# Reading a Binder Interface: Problems on a BIG2 Domain Surface

The surface to be covered is a patchwork. Two neighbouring strands offer backbone edges, greasy side chains and lysines; beside them lie an aromatic loop and a short helix that carries both charged and hydrophobic residues. It belongs to a BIG2 domain-containing protein from Sediminibacterium sp. KACHI17. The binder is a small protein with a strand near its start, followed by two helices.

Target sequence: MTAASLSVISCQKNESDTQKDDPTALKIEASKTTAKVGESVTIQVKNADADLVAVWNVTPASSATLSEKYSSNQKNTISFSAAGSYTVTADLKKVSCDTATVRALGMDSCLKMAALKYATSVKIEVGN

Starting binder sequence: NWEEEEEPEDPAARQQWLEVLMFYLRQFIKRLRREGASQRVIRMVRNKLRELEARYRRLMAAQ

The predicted pose of the binder on its target:
């Protein structure tokens, strides 16, 4: 209960949300986290740099359908053919290349991909 | 927080790696056109996209 803790608390209305939400704040926001078989749920990565490519996965995969495997706008749609608990995951890829580097070093040196060390996920409960 | 990714040896992982890069390059070309980049730069990027598309077609034909 130090002043530093209270400093965190003084950001509490904003930073307790930030602390609970993680201030780097990568998350998936879903239009609903409880759905029925056959319903579409929209999902979106929040608080990531806009230039990252989202790579989407779902577990279990066999009864879920993602509209896109990848999205540059970090949005997607998912639907389910069976009841169950599903985890939707987004991995963020940084792919970069700029015109100065293309000119100076060519495409092989310019085009690089890196992945964020951790992914973000959201759980969706699906009933009949 | 970032880990560099090199081209994977596993075919399924390589498929995704190629798909992400091709997806990115298509978006990059659109941005370059909007920003009025030189035709030489756009051509260099398109040539790389064509190379990756050819590698992707060969990968998919082998599966």
């Amino acid at each position: 209960m130090t002043a530093a803790s209270l400093s965190v608390i003084s950001c509490q209305k904003n930073e307790s949300d930030t602390q609970k939400d993680d201030p780097t704040a990568l998350k998936i926001e879903a239009s609903k986290t409880t759905a029925k078989v056959g319903e579409s749920v929209t999902i979106q990565v929040k608080n990531a740099d806009a230039d990252l490519v989202a790579v989407w996965n779902v577990t279990p995969a066999s009864s879920a359908t993602l509209s896109e495997k990848y999205s540059s706008n970090q949005k997607n749609t998912i639907s389910f053919s069976a009841a169950g608990s599903y985890t939707v995951t987004a991995d963020l890829k940084k792919v970069s290349c700029d015109t100065a580097t293309v000119r100076a070093l060519g495409m092989d040196s310019c085009l690089k991909m890196a992945a964020l060390k951790y992914a973000t996920s959201v759980k969706i409960e699906v009933g009949n | 927080n970032w880990e560099e990714e090199e081209e994977p040896e596993d075919p399924a992982a390589r498929q995704q790696w190629l798909e992400v890069l091709m997806f990115y390059l298509r978006q990059f070309i659109k941005r370059l056109r909007r920003e009025g980049a030189s035709q030489r730069v756009i051509r260099m990027v398109r040539n790389k996209l064509r190379e990756l598309e050819a590698r992707y077609r060969r990968l998919m034909a082998a599966q």

The binder's first strand runs along target residues Lys93 to Val95 and Met113 to Lys117. Its helix 1 crosses Tyr70, Met113 and Cys97, and its helix 2 faces the target helix from Thr99 to Asp108. All structures and binding effects here are computed estimates, and none has been tested in the laboratory.

In each problem, the parent sequence is the best design so far. Try to answer before reading the solution.

## 1. Q16Y

Problem: Residue 16 of the binder lies on helix 1. Characterise the effect of the mutation Q16Y on binding to the target.

Solution: Binding is predicted to suffer, and the parent sequence stays. Gln16 makes only slight contact with target Val55 and Tyr70. Tyr16 rests more firmly against Tyr70, so the local contacts do not explain the decline. An added aromatic contact is no guarantee of a better design.

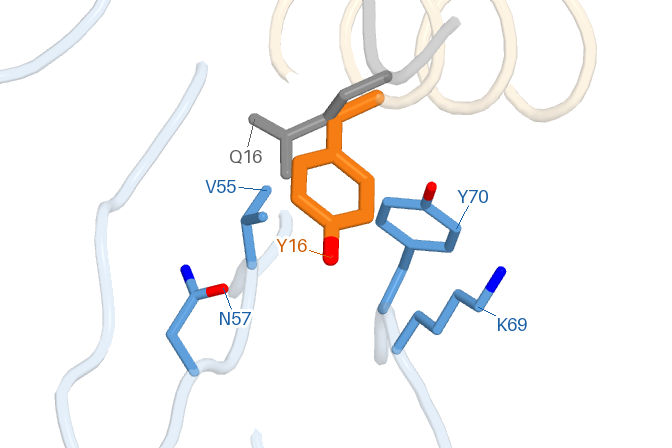
Close-up of Q16Y, with the old side chain in gray, the new one in orange and target residues Val55, Asn57, Lys69 and Tyr70 in blue. Throughout, dashed lines are the polar contacts of just the one model drawn; the text goes by what most predictions agree on, which may be fewer bonds.

## 2. F28W

Problem: Residue 28 sits further along helix 1, facing the target helix. Give a call on F28W: keep, cut or indifferent?

Solution: Keep; binding is predicted to improve, and this variant becomes the parent sequence. Phe28 lies against target Cys97 and Asp98. Trp28 keeps both and extends to Val102 and Met107. The larger aromatic surface probably helps by covering more of the hydrophobic side chains there. Some contacts shift elsewhere: binder Val45, for one, gives up Met107.

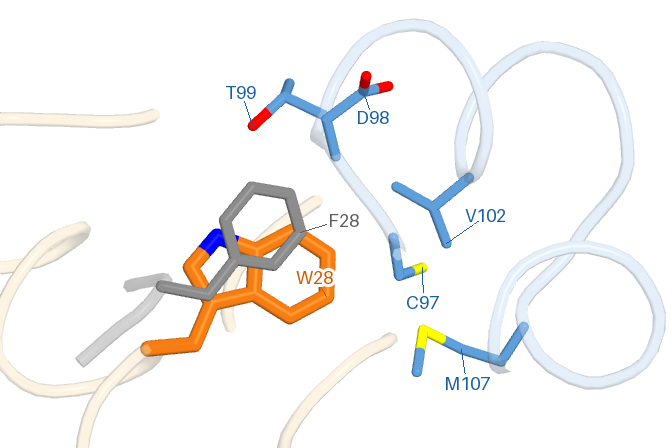
Close-up of F28W beside target residues Cys97, Asp98, Thr99, Val102 and Met107.

## 3. E19K and W28Y

Problem: Two helix 1 mutations arrive together, E19K and W28Y. What does the pair do to affinity for the target?

Solution: It is predicted to lower it greatly, so the parent sequence stays. Glu19 forms a salt bridge with target Lys69 and a hydrogen bond to Tyr70, while Trp28 covers Cys97, Asp98, Val102 and Met107. The variant cannot be placed reliably on the target, so there are no new contacts to read. Lys19 would put a positive charge where Glu19 met a lysine, a plausible source of trouble, but the two mutations cannot be separated here.

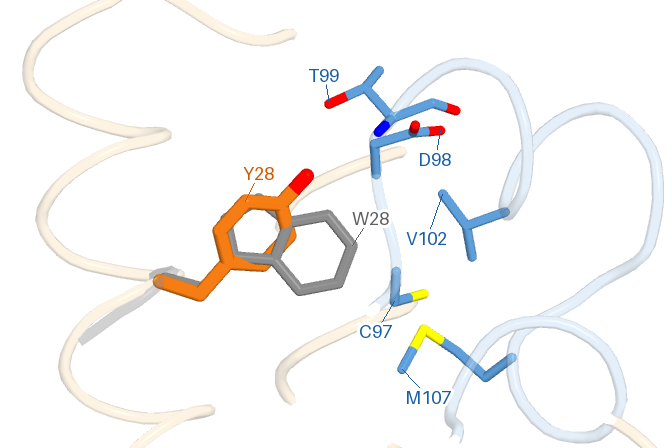
Close-up of W28Y, with the variant laid onto the earlier design's pose, beside target residues Cys97, Asp98, Thr99, Val102 and Met107.

## 4. E5M

Problem: Residue 5 lies in the loop between the binder's strand and helix 1. Does E5M do anything to binding at all?

Solution: Yes, it is predicted to weaken it severely; the parent sequence stays. Glu5 has a salt bridge with target Lys93, contact with Ala115, and a hydrogen bond between its backbone and that of Met113. Met5 cannot form the salt bridge, but the model gives no dependable placement for this variant, so the cause remains open.

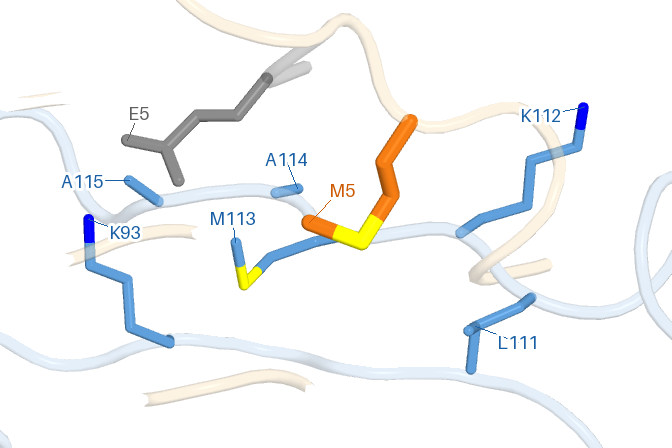
Close-up of E5M, with the variant laid onto the earlier design's pose, beside target residues Lys93, Leu111, Lys112, Met113, Ala114 and Ala115.

## 5. W28R

Problem: Position 28 on helix 1 returns, now with an arginine. Gain, loss or no change from W28R?

Solution: A large loss is predicted, and the parent sequence stays. Trp28 covers target Cys97, Asp98, Val102 and Met107. With Arg28 the complex is no longer modelled with any certainty. Arginine is charged and lacks an aromatic ring, so it is probably a poor substitute beside Val102 and Met107.

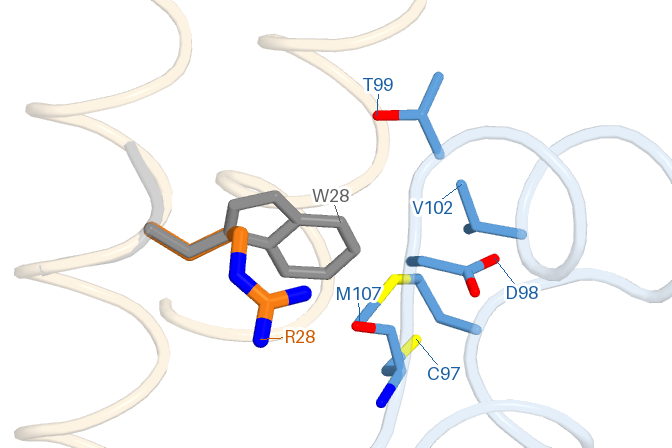
Close-up of W28R, with the variant laid onto the earlier design's pose, beside target residues Cys97, Asp98, Thr99, Val102 and Met107.

## 6. E5V

Problem: The loop residue Glu5 is now replaced by valine. Is the E5V variant predicted to bind the target more strongly?

Solution: No, it appears comparable, so the parent sequence stays. Val5 loses the salt bridge with target Lys93 but keeps the backbone hydrogen bond with Met113, and it nestles against Met113, Ala114 and Ala115. The new hydrophobic contact may offset the lost charge pair. Losing that pair therefore cannot, by itself, explain the collapse of E5M.

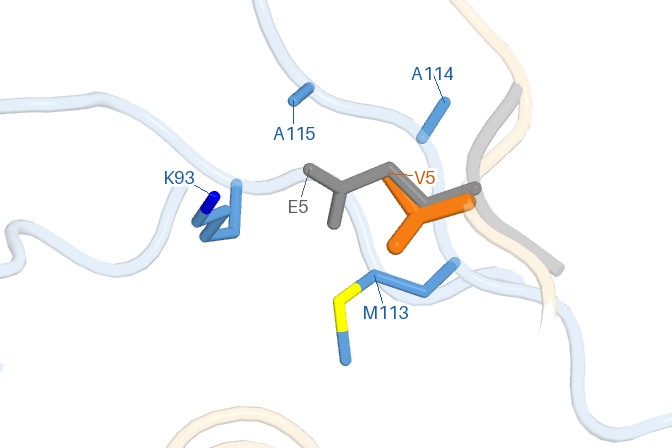
Close-up of E5V beside target residues Lys93, Met113, Ala114 and Ala115.

## 7. K48D

Problem: Residue 48 is on helix 2, near the end of the target helix. Characterise the effect of K48D on binding.

Solution: Binding is predicted to suffer badly, and the parent sequence stays. Lys48 forms a salt bridge with target Asp108 and lies against Met107 and Leu111. Asp48 reverses the charge, so a negative residue would face Asp108, and repulsion is a likely reason for the loss. The variant has no trustworthy placement from which to confirm this.

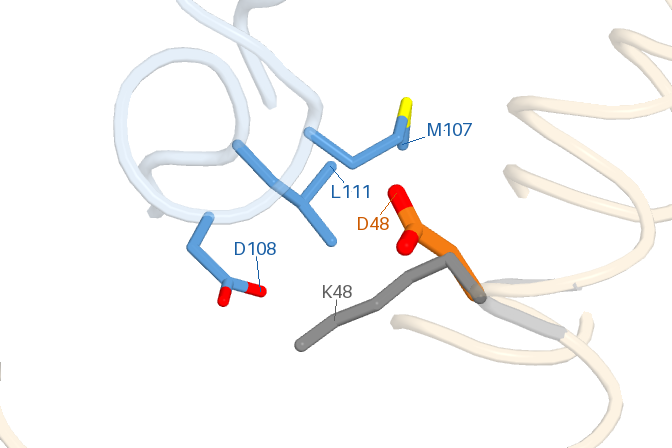
Close-up of K48D, with the variant laid onto the earlier design's pose, beside target residues Met107, Asp108 and Leu111.

## 8. W2A and E5S

Problem: W2A, on the binder's strand, is combined with E5S in the following loop. Keep, cut or indifferent?

Solution: Cut; binding is predicted to worsen greatly, and the parent sequence stays. Trp2 covers target Leu52, Lys94, Ala114, Ala115 and Leu116, whereas Ala2 has no lasting contact. Ser5 retains the backbone hydrogen bond with Met113 but loses the salt bridge with Lys93. Binder Asn1 also lets go of Lys117 and Tyr118. The loss of a large aromatic residue probably matters, though the pair does not show how much each mutation contributes.

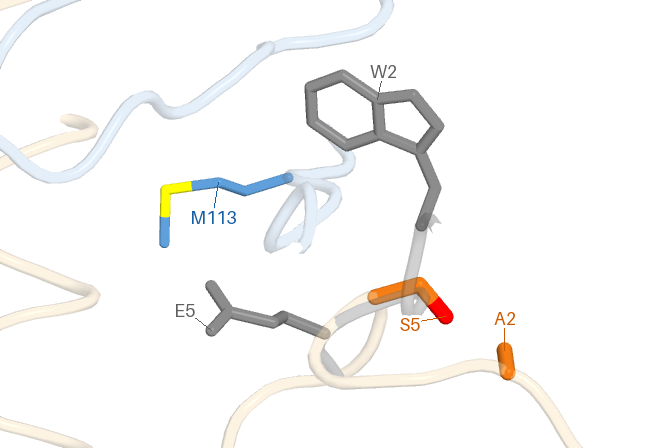
Close-up of W2A and E5S, with the old binder laid onto the new pose, beside target residue Met113.

## 9. F23P

Problem: Residue 23 sits within helix 1, over the aromatic loop of the target. What does F23P do to affinity?

Solution: It is predicted to lower it sharply; the parent sequence stays. Phe23 fits against target Val53, Tyr70, Ser71 and Ser72. Pro23 leaves the model without a reliable complex. Proline is generally disruptive inside a helix and also lacks the aromatic ring, so either change could be responsible.

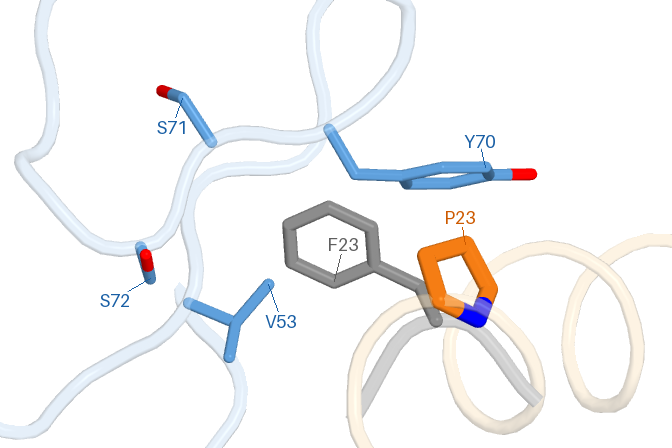
Close-up of F23P, with the variant laid onto the earlier design's pose, beside target residues Val53, Tyr70, Ser71 and Ser72.

## 10. Q16R

Problem: Position 16 on helix 1 is tried with a positive charge. Does Q16R do anything to binding at all?

Solution: Yes, it is predicted to weaken it strongly, and the parent sequence stays. Gln16 grazes target Val55, Tyr70 and Lys93. Arg16 has no dependable modelled position. Like charge near Lys93 may contribute, but it cannot explain why the uncharged Q16Y also fell. So far, this site favors the original glutamine for reasons the contacts do not reveal.

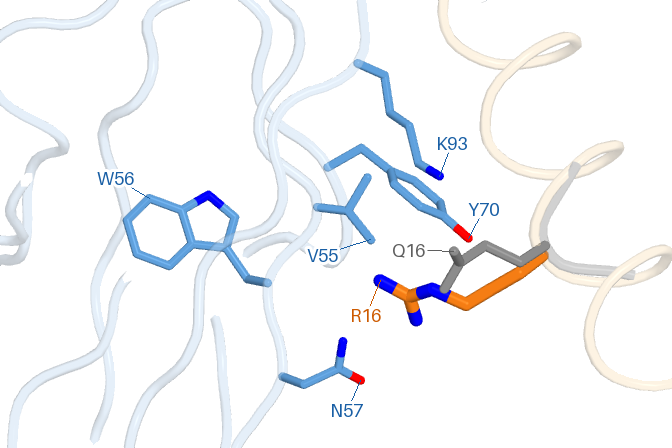
Close-up of Q16R, with the variant laid onto the earlier design's pose, beside target residues Val55, Trp56, Asn57, Tyr70 and Lys93.

## 11. A37E

Problem: Residue 37 lies in the loop joining the binder's two helices. Gain, loss or no change from A37E?

Solution: A gain is predicted, and this variant becomes the parent sequence. Ala37 has no lasting contact with the target. Glu37 forms a salt bridge with target Arg103 and touches Thr99, so the new pairing of opposite charges is a likely reason. The gain comes despite losses elsewhere, including the hydrogen bond from binder Tyr24 to the backbone of Cys97.

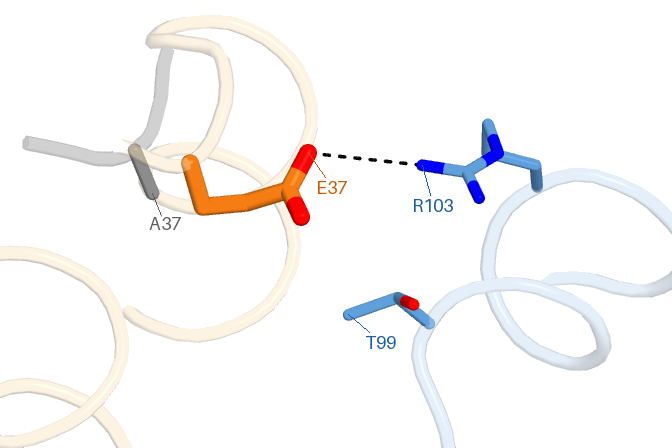
Close-up of A37E beside target residues Thr99 and Arg103.

## 12. E3V

Problem: Residue 3 is on the binder's strand. Is the E3V variant predicted to bind more strongly?

Solution: No, it appears comparable, and the parent sequence stays. Glu3 and Val3 both make a backbone hydrogen bond with target Ala115; only the side chain's contact with Lys117 disappears. Because the backbone makes the lasting link, the side chain probably matters less here.

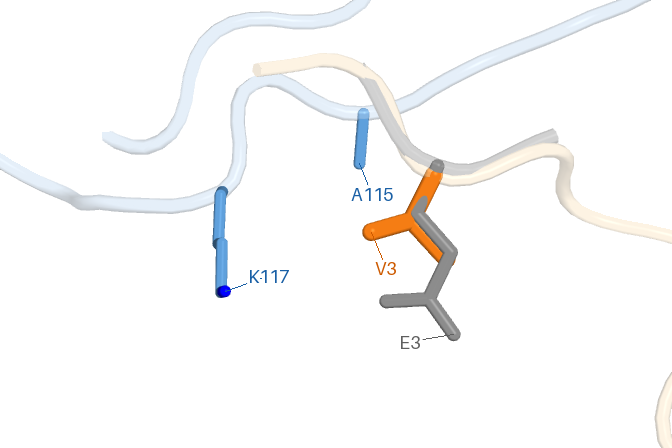
Close-up of E3V beside target residues Ala115 and Lys117.

## 13. N1K and F23D

Problem: N1K, at the binder's first residue, is paired with F23D on helix 1. Characterise their joint effect on binding.

Solution: Binding is predicted to suffer heavily, so the parent sequence stays. Lys1 keeps the backbone hydrogen bond with target Lys117 and adds contact with Leu116. Asp23 still meets Tyr70 but loses Val53, Ser71 and Ser72, and binder Glu19 loses its hydrogen bond to Tyr70. Exchanging an aromatic residue for a small charged one is the likelier problem, though N1K is not tested alone.

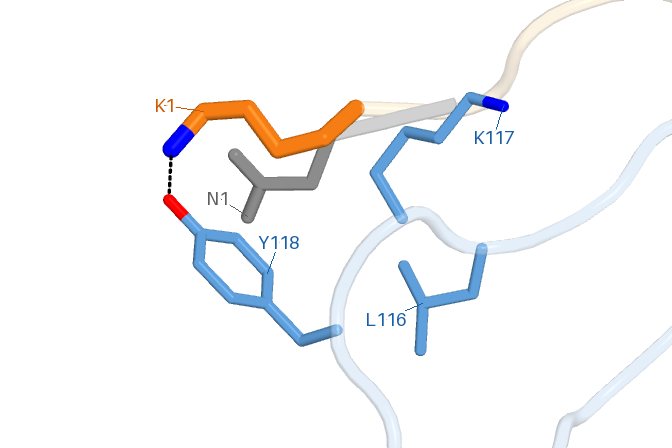
Close-up of N1K beside target residues Leu116, Lys117 and Tyr118.

## 14. W2Y and E3V

Problem: Two neighbours on the binder's strand change together, W2Y and E3V. Keep, cut or indifferent?

Solution: Keep; binding is predicted to improve, and this variant becomes the parent sequence. Tyr2 retains Trp2's contacts with target Leu52, Lys94, Ala114, Ala115 and Leu116, and adds a hydrogen bond to Asp49. Val3 keeps its backbone hydrogen bond with Ala115. Since E3V alone was neutral on the same parent, W2Y is the likelier source of the gain, although it was not tried by itself.

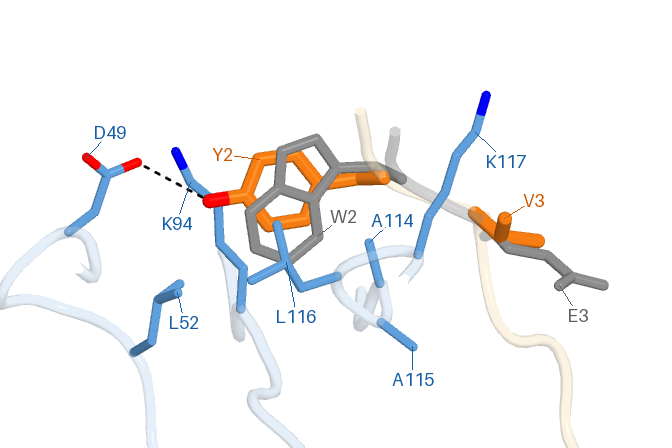
Close-up of W2Y and E3V beside target residues Asp49, Leu52, Lys94, Ala114, Ala115, Leu116 and Lys117.

## 15. L52D

Problem: The binder's own Leu52, on helix 2, is not to be confused with the target's Leu52. What does L52D do to affinity?

Solution: It is predicted to lower it, and the parent sequence stays. The binder's Leu52 lightly touches target Leu111, while Asp52 makes no lasting contact. A charged side chain is probably less at home than leucine near this hydrophobic residue. Binder Leu21 also loses Val95, though Tyr24 gains contact with Leu111.

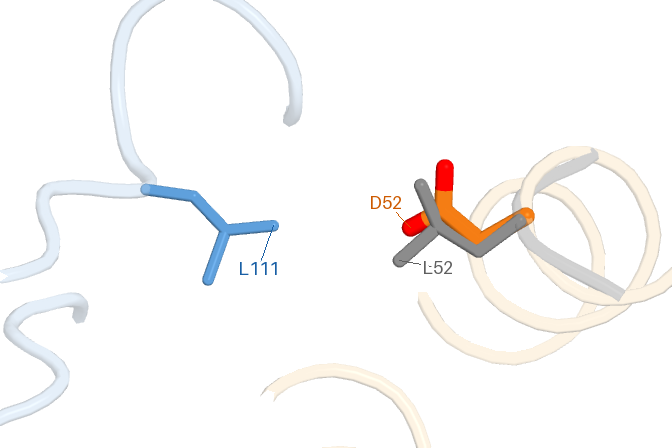
Close-up of L52D beside target residue Leu111.

## 16. Y2E

Problem: Position 2 on the binder's strand now receives a negative charge. Does Y2E do anything to binding at all?

Solution: Yes, it is predicted to weaken it, and the parent sequence stays. Tyr2 has its hydrogen bond to target Asp49 and broad contact from Leu52 to Leu116. Glu2 replaces all this with a salt bridge to Lys94. One charge pair probably does not make up for the lost aromatic contact.

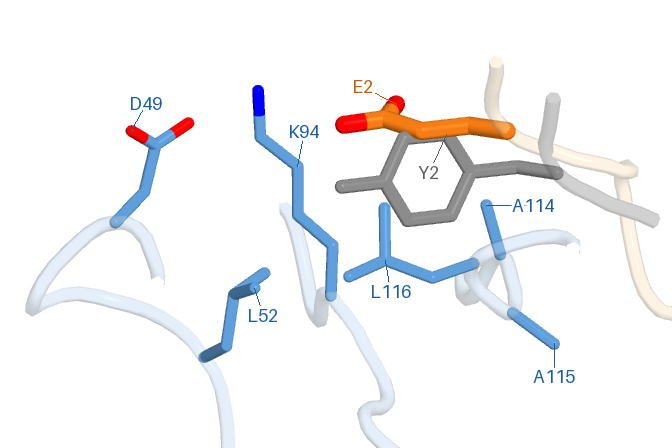
Close-up of Y2E beside target residues Asp49, Leu52, Lys94, Ala114, Ala115 and Leu116.

## 17. E5D

Problem: Glu5 in the loop is shortened but keeps its charge. Gain, loss or no change from E5D?

Solution: No change is predicted, and the parent sequence stays. Asp5 preserves both the salt bridge with target Lys93 and the backbone hydrogen bond with Met113. Its other contacts move from Lys93 and Ala115 to Met113 and Ala114. Keeping the same charge probably accounts for the similar result.

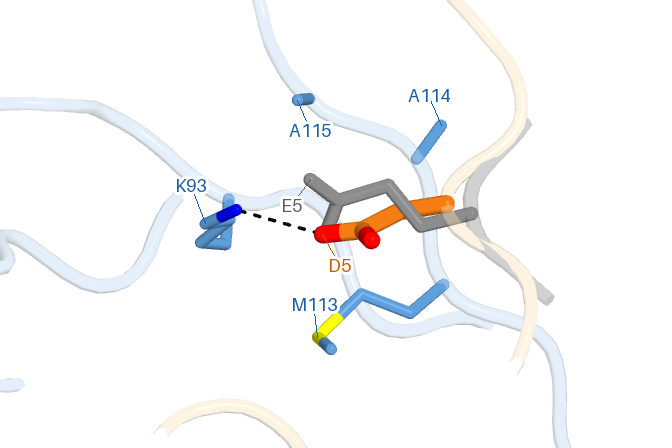
Close-up of E5D beside target residues Lys93, Met113, Ala114 and Ala115.

## 18. E51A

Problem: Residue 51 is on helix 2, close to a target residue of the same charge. Is the E51A variant predicted to bind more strongly?

Solution: No, it appears comparable, and the parent sequence stays. Glu51 sits near target Asp108, while Ala51 has no lasting contact. Removing this like-charge pairing might be expected to help, but the prediction shows no benefit, so the repulsion is probably minor.

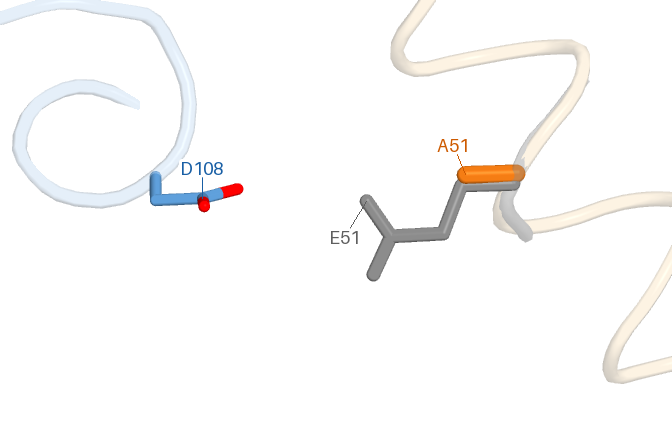
Close-up of E51A beside target residue Asp108.

## 19. E4D

Problem: Residue 4 is on the binder's strand. Characterise the effect of E4D on binding.

Solution: Binding is predicted to be unaltered, and the parent sequence stays. Glu4 and Asp4 have the same charge and the same faint contact with target Met113 and Ala114, so little of consequence seems to change.

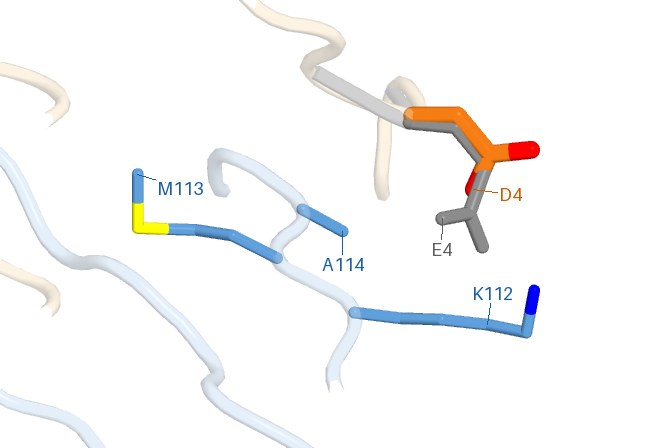
Close-up of E4D beside target residues Lys112, Met113 and Ala114.

## The best design and its lessons

The best design carries W2Y, E3V, F28W and A37E, and is predicted to bind far better than the starting sequence.

Final binder sequence: NYVEEEEPEDPAARQQWLEVLMFYLRQWIKRLRREGESQRVIRMVRNKLRELEARYRRLMAAQ

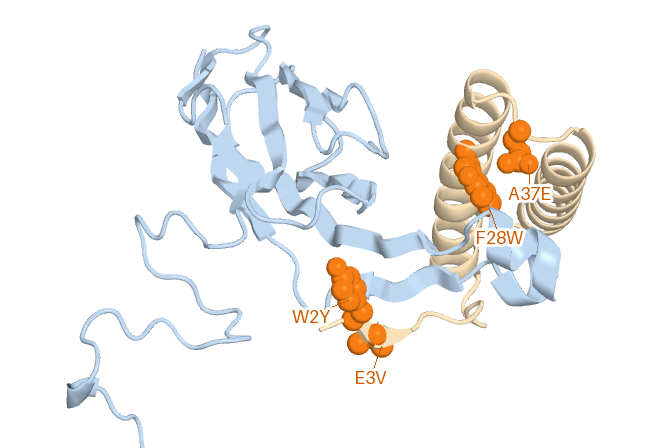
The whole final complex, with the target in pale blue, the binder in pale orange and the side chains that differ from the start as orange spheres.

The predictions favor a binder that meets each patch of this target with matching chemistry. At position 28, they favor a large aromatic residue, tryptophan over phenylalanine, against Cys97, Asp98, Val102 and Met107; arginine fares badly there. At position 2, an aromatic residue covers the strand surface around Ala114 to Leu116, and tyrosine also reaches Asp49. Glutamate is a weaker choice. At position 23, phenylalanine suits the surface around Val53 and Tyr70; proline is strongly disfavored, and aspartate appears in a failing pair.

Charge should complement the target. Glu37 answers Arg103, and Lys48 answers Asp108, where reversal to aspartate is costly. Glu19 faces Lys69 and Tyr70, but its importance is unproven because E19K was tried only alongside W28Y.

Along the strand and its loop, backbone hydrogen bonds with Ala115 and Met113 persist through several side-chain changes. Position 3 tolerates valine, and position 5 tolerates valine or aspartate, but not methionine, for reasons that remain unclear. Position 4 accepts aspartate, and position 51 accepts alanine. At position 16, the predictions favor leaving glutamine alone, and at position 52 they favor leucine over aspartate.

What to avoid, then, is charge in the aromatic positions, like charge facing Asp108, and proline within helix 1.